The starting design is a minibinder of 73 residues, and it sits on its target with two helices and a strand. The second helix lays an oily face over a greasy groove between target helices, the first helix covers the groove's far end, and the binder's second strand pairs with an exposed target strand. The target is a ubiquitin-like protease family domain from Acacia crassicarpa. Every structure and every binding outcome here is computed by a model, and none is measured.

Target sequence: MSQTTMEQRQEYISRRLCNVRRKVYLLPFFHSRHWQLVLMCMAEYKVIFLCSTHGEPVPTLVQTINDAMRTFQIDALKNRPSKAKEPKWLRLETRRQPQASNLCGQYIMKHMYDIVTKGNTKLYAKMFQCPAPFSDAELEHIRNLFCQYLYDLILSDQGQ

Starting design: MRSLEELIRRRAEEGPLTKKEVILAIMAYFLLQELSGESGESMSIEFKLRDDDNDDIDILAQSSDSGLILISV

Modelled complex:
């Protein structure tokens, strides 16, 4: 059992939804040694699940996200509890990594990086309906950015 | 290796960071937790953000294998 309860996770997420009020929330999620990404699209009230091996989200993750988004409707939007609804989880043909590869971390890192660089949040469902794997060049680019980040951190330390 | 976690935290707290840097920092933290094999500790990192054009996006972090990583942006 982790040190955090499902209630603590739900409370963290709902607090950020209520207080920060952004259009989209990115939630990188590590489970069973596999990186996954959840997008909570608040204006459309939808959830996009990005899993490069096309697995299903675990039920506790789904419950936690749904409960947090229902809490947002009640607490932030002041909807009556009987009117608060769960979001729709979209079933998209998202990018699939090659079989027997260990690329899931690079996939979610690339997805998050693209999301924050592109600026237009309105058509994510259309954008992520793309089952082709990332190219070698695309993965090389995100790896290089990550390695450069680590290298710069190390160089900034005068103990090196 | 111990100083790498401290370097990530120091850079994040001193800022200012872009959201691109926040993503790289989060991924670096998760990688360090995965490689260490340690579990059971919650961490929180306070990110000092630079103004940027994309105010529509927030980043939340969760881990099922260790304590909750609380990200404040």
């Amino acid at each position: 059992m982790s040190q955090t309860t499902m209630e603590q996770r739900q409370e963290y997420i709902s607090r950020r939804l209520c207080n920060v009020r952004r259009k989209v929330y990115l939630l990188p999620f590590f489970h069973s040694r596999h990186w996954q990404l959840v997008l909570m699209c608040m204006a459309e009230y939808k959830v996009i699940f990005l899993c490069s091996t096309h697995g299903e989200p675990v039920p506790t993750l789904v419950q936690t996200i749904n409960d947090a988004m229902r809490t947002f409707q009640i607490d932030a939007l002041k909807n009556r509890p009987s009117k608060a609804k769960e979001p729709k989880w979209l079933r998209l043909e998202t990018r699939r990594q090659p079989q027997a590869s260990n690329l899931c971390g690079q996939y979610i890192m690339k997805h998050m990086y693209d999301i924050v660089t592109k600026g237009n949040t309105k058509l994510y469902a259309k954008m992520f309906q793309c089952p082709a794997p990332f190219s070698d060049a695309e993965l090389e680019h995100i790896r290089n950015l990550f390695c450069q980040y680590l290298y710069d951190l190390i160089l900034s330390d005068q103990g090196q | 290796m111990r100083s790498l976690e401290e370097l990530i935290r120091r850079r994040a707290e001193e800022g200012p960071l872009t959201k691109k840097e926040v993503i790289l920092a989060i991924m670096a933290y998760f990688l360090l937790q995965e490689l260490s094999g340690e579990s059971g500790e919650s961490m929180s990192i306070e990110f000092k953000l630079r103004d940027d054009d994309n105010d529509d996006i927030d980043i939340l972090a969760q881990s099922s294998d260790s304590g909750l990583i609380l990200i404040s942006v």

Problem: The first variant is Met27Ile + Asp58Gly + Ser64Glu. In the incumbent, Met27 on helix 2 packs on the target's Trp35, Ile108, Met109 and Met112. Asp58 on strand 2 forms a salt bridge with Arg16, and Ser64, in the loop after that strand, hydrogen-bonds to His31. What happens?

Solution: The predicted effect is neutral, so the incumbent stays. Ile27 keeps Trp35 and Met109 and gains Phe146. Gly58 keeps only the strand pairing, while Glu64 reaches Thr60 and packs on His31. Gains and losses probably offset each other.

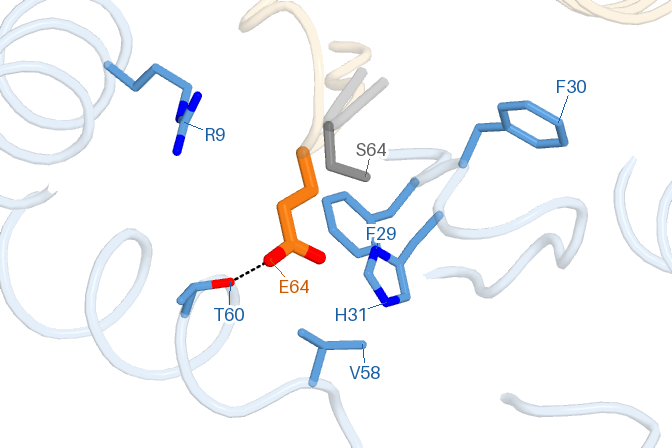
Ser64Glu, with the old side chain gray, the new one orange and the target's residues blue, including Phe29, His31 and Thr60. Here and below, any dashes link polar atoms that lie close in one sampled model; the text goes by what most predictions agree on, which may be fewer bonds.

Problem: Now take Arg11Tyr + Leu24Ala. Arg11 on helix 1 lies against the target's Leu153, and Leu24 on helix 2 is buried among Met109, Phe146 and Tyr149. Can the interface do without these side chains?

Solution: The predicted effect is strongly negative, and the incumbent is kept. The model no longer places either residue with confidence. Ala24 is probably too small to fill the greasy groove, though Arg11Tyr may share the blame.

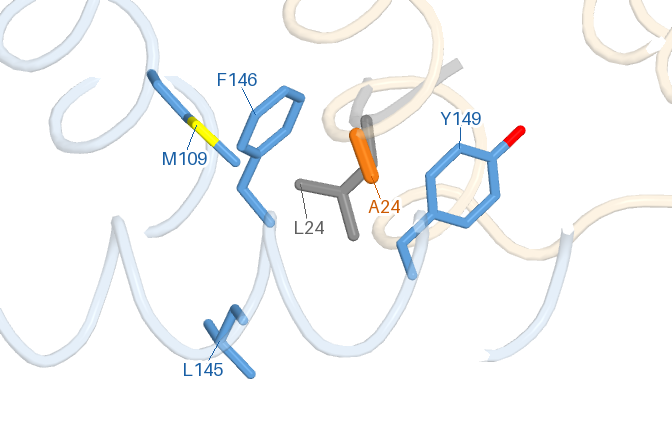
Leu24Ala, beside the target's Met109, Leu145, Phe146 and Tyr149.

Problem: Does more bulk help? The variant is Lys20Met + Ala28Trp + Ile57Tyr. On helix 2, Lys20 packs on the target's Tyr113 and Thr117, and Ala28 on Phe146. Ile57, at the start of strand 2, packs on Leu26, Ile115 and Val116.

Solution: The predicted effect is negative, and the incumbent stands. The whole binder shifts in its modelled pose. Met20 and Trp28 still touch Tyr113 and Phe146, but Tyr57 loses its greasy neighbors and only grazes Arg22. The larger side chains may not fit the original arrangement; which one matters most is unresolved.

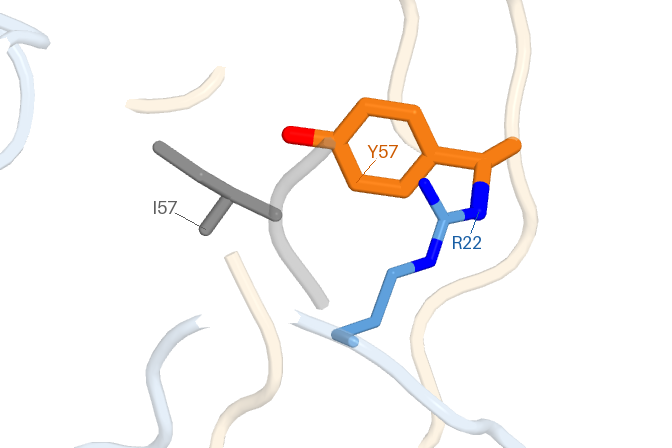
Ile57Tyr, near the target's Arg22, with the old binder laid onto the new pose.

Problem: Consider Leu60Ile + Ala61Val + Gln62Met, three neighbors just after strand 2. Leu60 sits among the target's Tyr12, Ile13, Arg16, Tyr25 and Leu27. Ala61 makes only slight contact, and Gln62 packs on Arg9 and Leu27. Would a greasier stretch bind better?

Solution: It makes no real difference: the predicted effect is neutral, and the incumbent remains. Ile60 keeps most of its contacts but loses Tyr25, Val61 settles on Pro28, and Met62 adds Ile13 and Phe29. The likely reason is that these side chains are similar enough in size and greasiness to be tolerated.

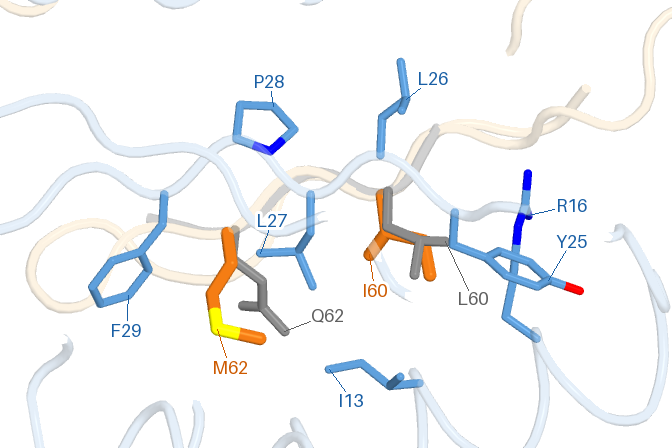
Leu60Ile and Gln62Met, among the target's Ile13, Arg16, Leu27 and Phe29.

Problem: What if Asp58Gly returns with a different partner, Gly67Phe? Asp58 still holds its salt bridge with the target's Arg16 and packs on Arg22 and Tyr25. Gly67, in a loop, scarcely meets Thr4.

Solution: The predicted effect is positive, and this variant becomes the incumbent. Gly58 retains the backbone pairing with Val24 and Leu26 but gives up the salt bridge, and Phe67 finds no steady partner on the target. The contacts do not explain the gain, and the two mutations cannot be separated.

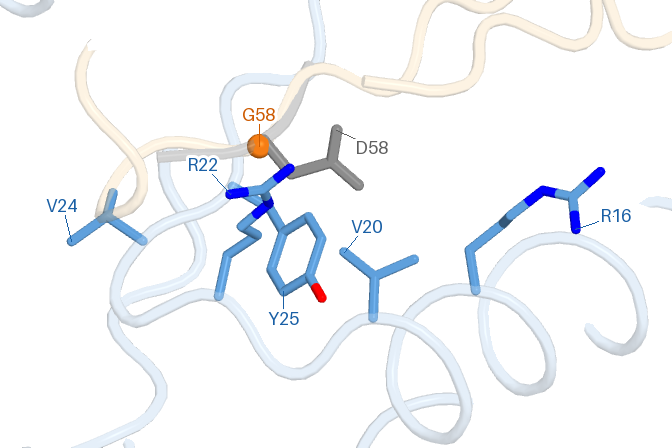
Asp58Gly, by the target's Arg16, Arg22 and Tyr25.

Problem: The next variant is Lys19Phe + Phe30Tyr + Leu60Tyr. On helix 2, Lys19 packs on the target's Val116 with its charge close to that of Arg22, and the binder's Phe30 packs on Trp35. Leu60 still sits among Tyr12, Arg16, Tyr25 and Leu27. Are three aromatics an improvement?

Solution: They are not; the predicted effect is strongly negative, and the incumbent holds. Phe19 and Tyr30 keep their old partners, but Tyr60 loses Arg16 and Tyr25 while gaining Ile13. A bulkier, more polar ring may suit Leu60's place poorly, although the three mutations are not tested apart.

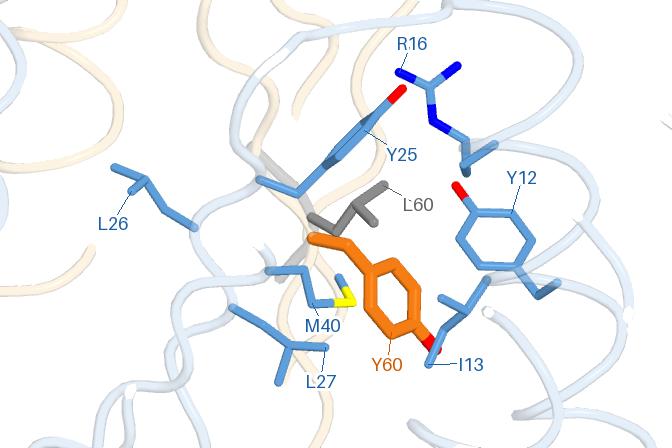
Leu60Tyr, among the target's Tyr12, Ile13, Arg16, Tyr25 and Leu27.

Problem: How does Leu4Val + Gln62Lys + Ile71Phe fare? Leu4 on helix 1 packs on the target's Leu150. Gln62 packs on Arg9 and Phe29, and Ile71 on strand 3 makes a backbone hydrogen bond to Tyr12.

Solution: The predicted effect is negative, so nothing carries forward. Val4 and Phe71 make only loose contact, and Lys62 trades Arg9 and Phe29 for Leu27. Placing a positive charge near Arg9 is a plausible cost, but the other two changes also weaken contacts.

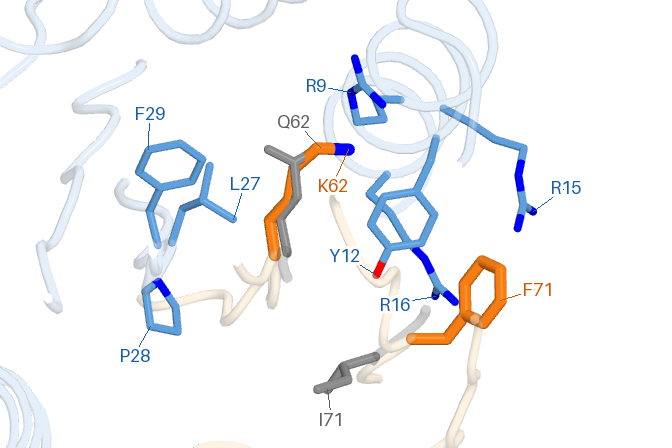
Gln62Lys and Ile71Phe, near the target's Arg9, Tyr12, Arg16 and Leu27.

Problem: Try Lys19Leu + Phe30Met + Gln62Tyr. Lys19 rests on the target's Val116, the binder's Phe30 on Trp35, and Gln62 on Arg9 and Phe29. Do greasier or larger replacements pay here?

Solution: The predicted effect is neutral, and the incumbent is unchanged. Leu19 keeps Val116, Met30 reaches on to Ile108 and Met109, and Tyr62 hydrogen-bonds to Arg9 and touches Leu61. Meanwhile Met27 loses Trp35, so the new contacts may simply replace old ones.

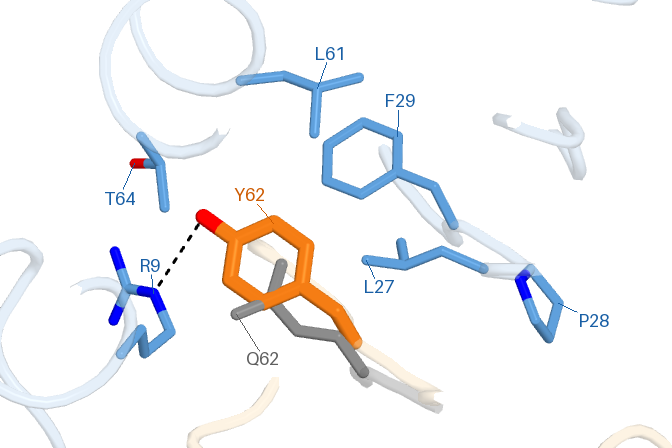
Gln62Tyr, beside the target's Arg9, Leu27, Phe29 and Leu61.

Problem: Gly58Asp + Gln62Leu + Phe67Ser restores the original Asp58 and removes Phe67, which has no steady contact. Gln62 again starts from Arg9 and Phe29. Is the restored salt bridge worth having?

Solution: The predicted effect is neutral, and Gly58 and Phe67 stay in the incumbent. Asp58 does regain Arg16, and Leu62 spreads over Tyr12 and Leu27, while Ser67 touches nothing steadily. The salt bridge brings no visible net benefit, perhaps because a surface charge pair adds little, though Leu62 clouds the comparison.

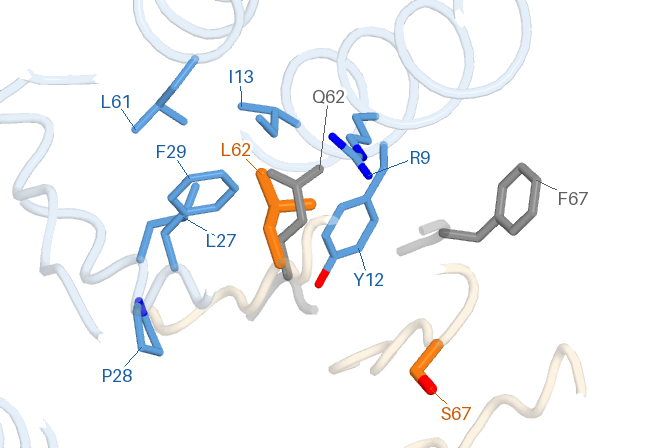
Gln62Leu and Phe67Ser, near the target's Arg9, Tyr12, Leu27 and Phe29.

Problem: What follows from Leu7Gln + Asp56Gln + Phe67Ala? Leu7 on helix 1 packs on the target's Leu153 and Asp157. Asp56, in the loop before strand 2, has a salt bridge with Lys23 as well as backbone bonds. Phe67 remains without a steady partner.

Solution: Again the predicted effect is neutral, and the incumbent stays. Gln7 keeps both neighbors, and Gln56 loses the charge pair but keeps the backbone bonds and its packing on Lys23. Those retained contacts may be why the change is tolerated.

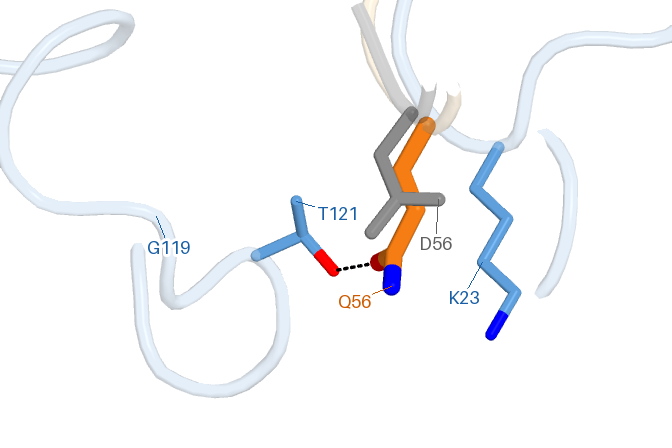
Asp56Gln, facing the target's Lys23, Gly119 and Thr121.

Problem: Arg10Gln + Ala25Met + Ala61Gln touches three regions. Arg10 on helix 1 hydrogen-bonds to the target's Gln160, Ala25 on helix 2 packs on Tyr149, and Ala61 only brushes Pro28. Does the binder tolerate it?

Solution: Poorly, since the predicted effect is negative, and the incumbent is retained. The modelled pose shifts, Gln10 loses its hydrogen bond, Met25 barely meets Tyr149, and Gln61 has no steady contact. Losing Arg10's positive charge near Asp157 may contribute, but the mutations are not isolated.

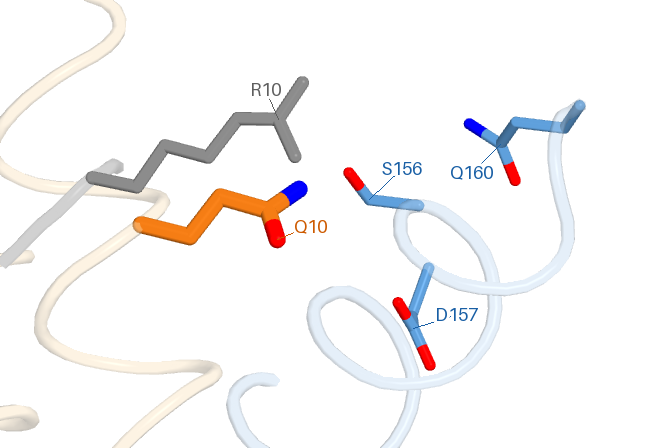
Arg10Gln, near the target's Asp157 and Gln160.

Problem: Next comes Leu24Phe + Gln62Asp + Ser64Asp. Leu24 fills the groove formed by the target's Met109, Leu145, Phe146 and Tyr149. Gln62 packs on Arg9 and Phe29, and Ser64 lightly touches Phe30 and His31. What do one ring and two negative charges do?

Solution: The predicted effect is positive, and all three mutations enter the incumbent. Phe24 adds Ile142, Asp62 gains a salt bridge with Arg9, and Asp64 hydrogen-bonds to His31 and Thr60. Opposite charge at Arg9 is a sensible contributor, but the gain belongs to the set.

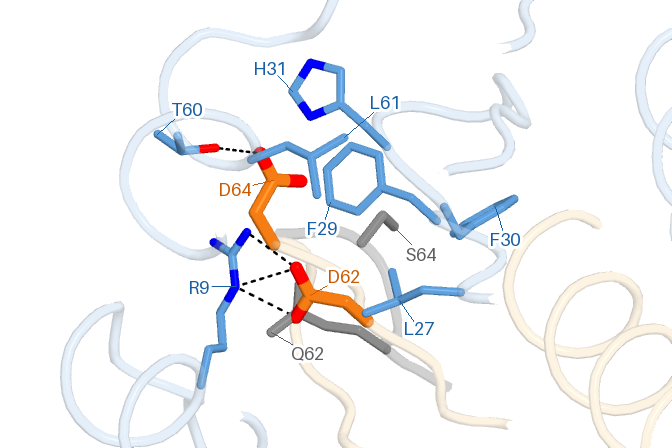
Gln62Asp and Ser64Asp, beside the target's Arg9, Phe29, His31 and Thr60.

Problem: Would Leu31Tyr + Ile57Tyr + Ala61Ile add more? Leu31, near the end of helix 2, packs on the target's Phe146. Ile57 packs on Leu26 and Ile115, and Ala61 barely touches Tyr12, Leu27 and Pro28.

Solution: The predicted effect is strongly negative, and the incumbent survives. Yet Tyr31 keeps Phe146, Ile61 packs on Pro28, and Tyr57 gains Gly119 and Thr121 plus a hydrogen bond to Tyr124. The contacts do not explain the loss, a reminder that more contacts need not mean stronger predicted binding.

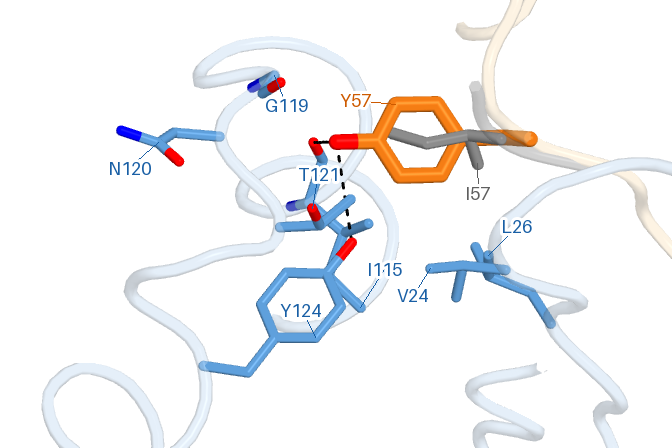
Ile57Tyr, among the target's Leu26, Ile115, Gly119, Thr121 and Tyr124.

Problem: Asp56Glu + Asp65Gln is a gentler variant. Asp56 pairs with the target's Lys23 through both charge and backbone, and Asp65 loosely approaches Phe30 and Ser32. Does a longer side chain matter at either place?

Solution: Hardly: the predicted effect is neutral, and the incumbent continues. Glu56 preserves the salt bridge and adds a hydrogen bond to Thr121, while Gln65 packs on the target's Phe30. Keeping the negative charge at 56 probably leaves that contact much as it was.

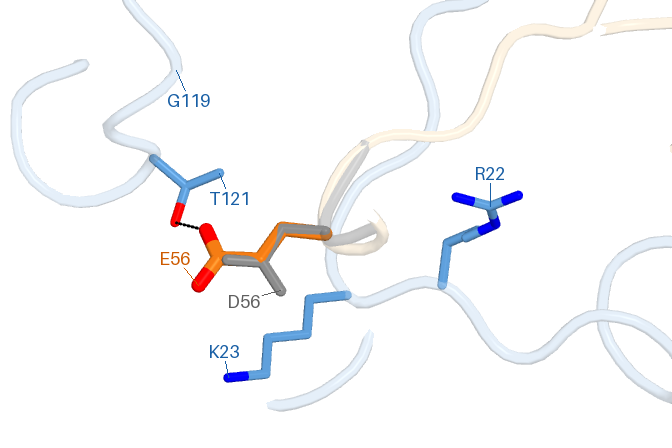
Asp56Glu, facing the target's Lys23, Gly119 and Thr121.

Problem: What does Ser42Leu + Gly58Val do? Ser42, in a loop, only grazes the target's Met1 and Ser2. Gly58 pairs through its backbone with Val24 and Leu26.

Solution: The predicted effect is strongly negative, and both changes are dropped. Leu42 has no steady contact. Val58 keeps the pairing and even packs on Arg22 and Tyr25, so the contacts do not account for the size of the loss. An exposed greasy side chain at 42 could be one cost.

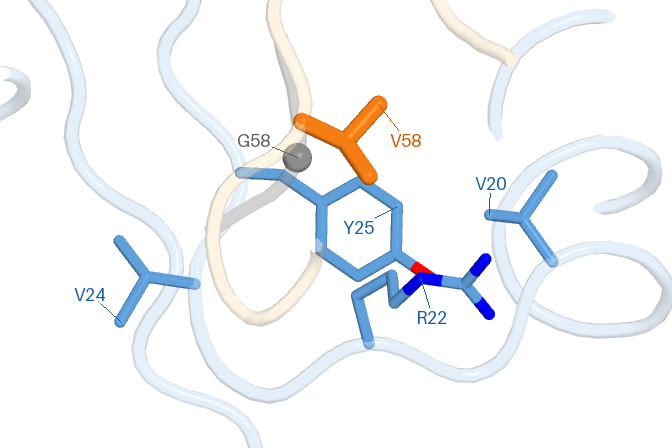
Gly58Val, near the target's Val20, Arg22, Val24 and Tyr25.

Problem: Phe24Tyr + Phe30Trp + Leu60Ser alters three buried sites. Phe24 packs on the target's Met109, Ile142, Leu145, Phe146 and Tyr149. The binder's Phe30 meets the target's own Phe30 and Trp35, and Leu60 holds Tyr12, Arg16, Tyr25 and Leu27. Can these places take the change?

Solution: The predicted effect is strongly negative, and the incumbent is untouched. None of the three residues is placed with confidence any more. Polar groups introduced at 24 and 60 probably suit these greasy surroundings badly, but no single mutation can be blamed.

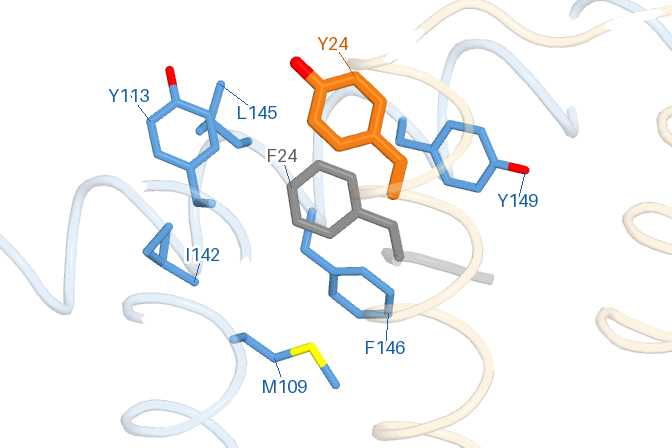
Phe24Tyr, in the groove of the target's Met109, Ile142, Leu145, Phe146 and Tyr149.

Problem: Now Phe24Trp + Ser66Gly + Val73Asn. Phe24 lies in the same groove, Ser66 in a loop has no steady contact, and Val73 at the chain's end packs on the target's Val20. Is there room for a still larger ring?

Solution: There seems to be, because the predicted effect is positive, and the variant becomes the incumbent. Trp24 keeps every neighbor and adds Tyr113, Asn73 hydrogen-bonds to Arg16, and Gly66 brushes Gln3 and Thr4. Trp24's extra greasy surface is a likely help, with the other two mutations possibly sharing the credit.

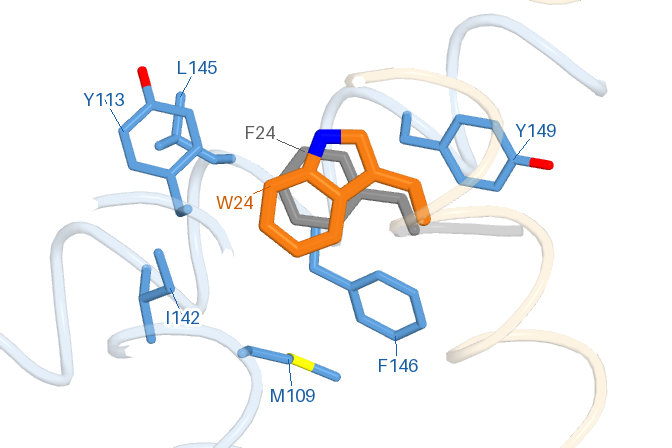
Phe24Trp, beside the target's Met109, Tyr113, Ile142, Phe146 and Tyr149.

Problem: Trp24Phe + Ser72Ile puts the smaller ring back. Trp24 packs on the target's Met109, Tyr113, Ile142, Leu145, Phe146 and Tyr149, while Ser72 on strand 3 barely touches Arg16. Is the larger ring needed?

Solution: The predicted effect is negative, and Trp24 stays. Phe24 loses Tyr113, and Ile72 gains nothing firm. This agrees with a preference for the larger greasy surface at 24, although Ser72Ile may also contribute.

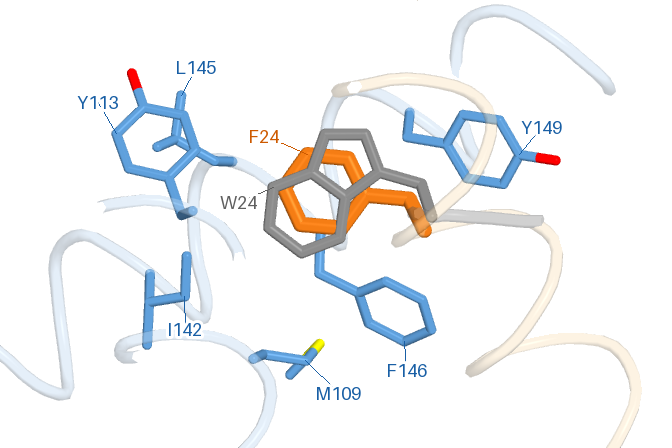
Trp24Phe, beside the target's Met109, Tyr113, Ile142, Phe146 and Tyr149.

The best design is therefore the one carrying Trp24, Gly58, Asp62, Asp64, Gly66, Phe67 and Asn73, and its predicted improvement over the start is large.

Final design: MRSLEELIRRRAEEGPLTKKEVIWAIMAYFLLQELSGESGESMSIEFKLRDDDNDDIGILADSDDGFLILISN

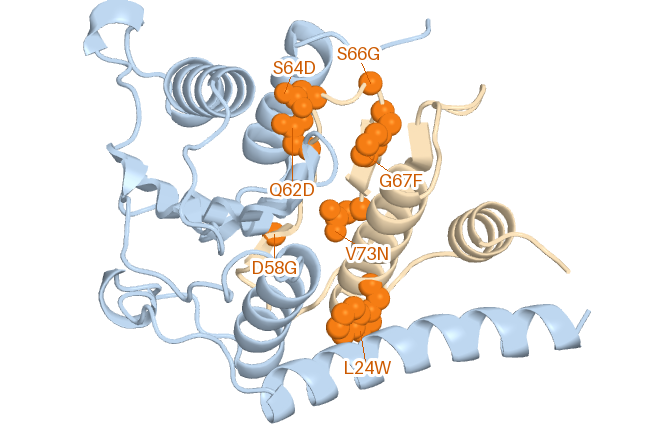
The whole final complex, with the target pale blue, the binder pale orange and the side chains that differ from the start as orange spheres.

Problem: What does this target want from a binder?

Solution: The predictions favor a large, greasy side chain at 24, filling the groove around the target's Met109, Phe146 and Tyr149. The variants with Ala or Tyr there fare far worse, and those with Phe or Trp do well. Position 60 favors Leu or Ile; Tyr and Ser appear only in failing combinations. Ile57 is best left alone, since both variants with Tyr there lose. At 62, facing Arg9, several side chains are tolerated, Asp belongs to a winning set, and Lys to a losing one. Asp64, near His31 and Thr60, shares that winning set. Asp56 can become Glu or Gln without clear harm, provided the backbone pairing remains. Gly58 is reasonable but not proven essential, as Asp performs similarly in a mixed variant, while Val appears only in a strongly negative one. What to avoid, on these predictions, is shrinking the residue at 24, putting polar groups into the greasy pockets, or counting contacts as proof of a better binder.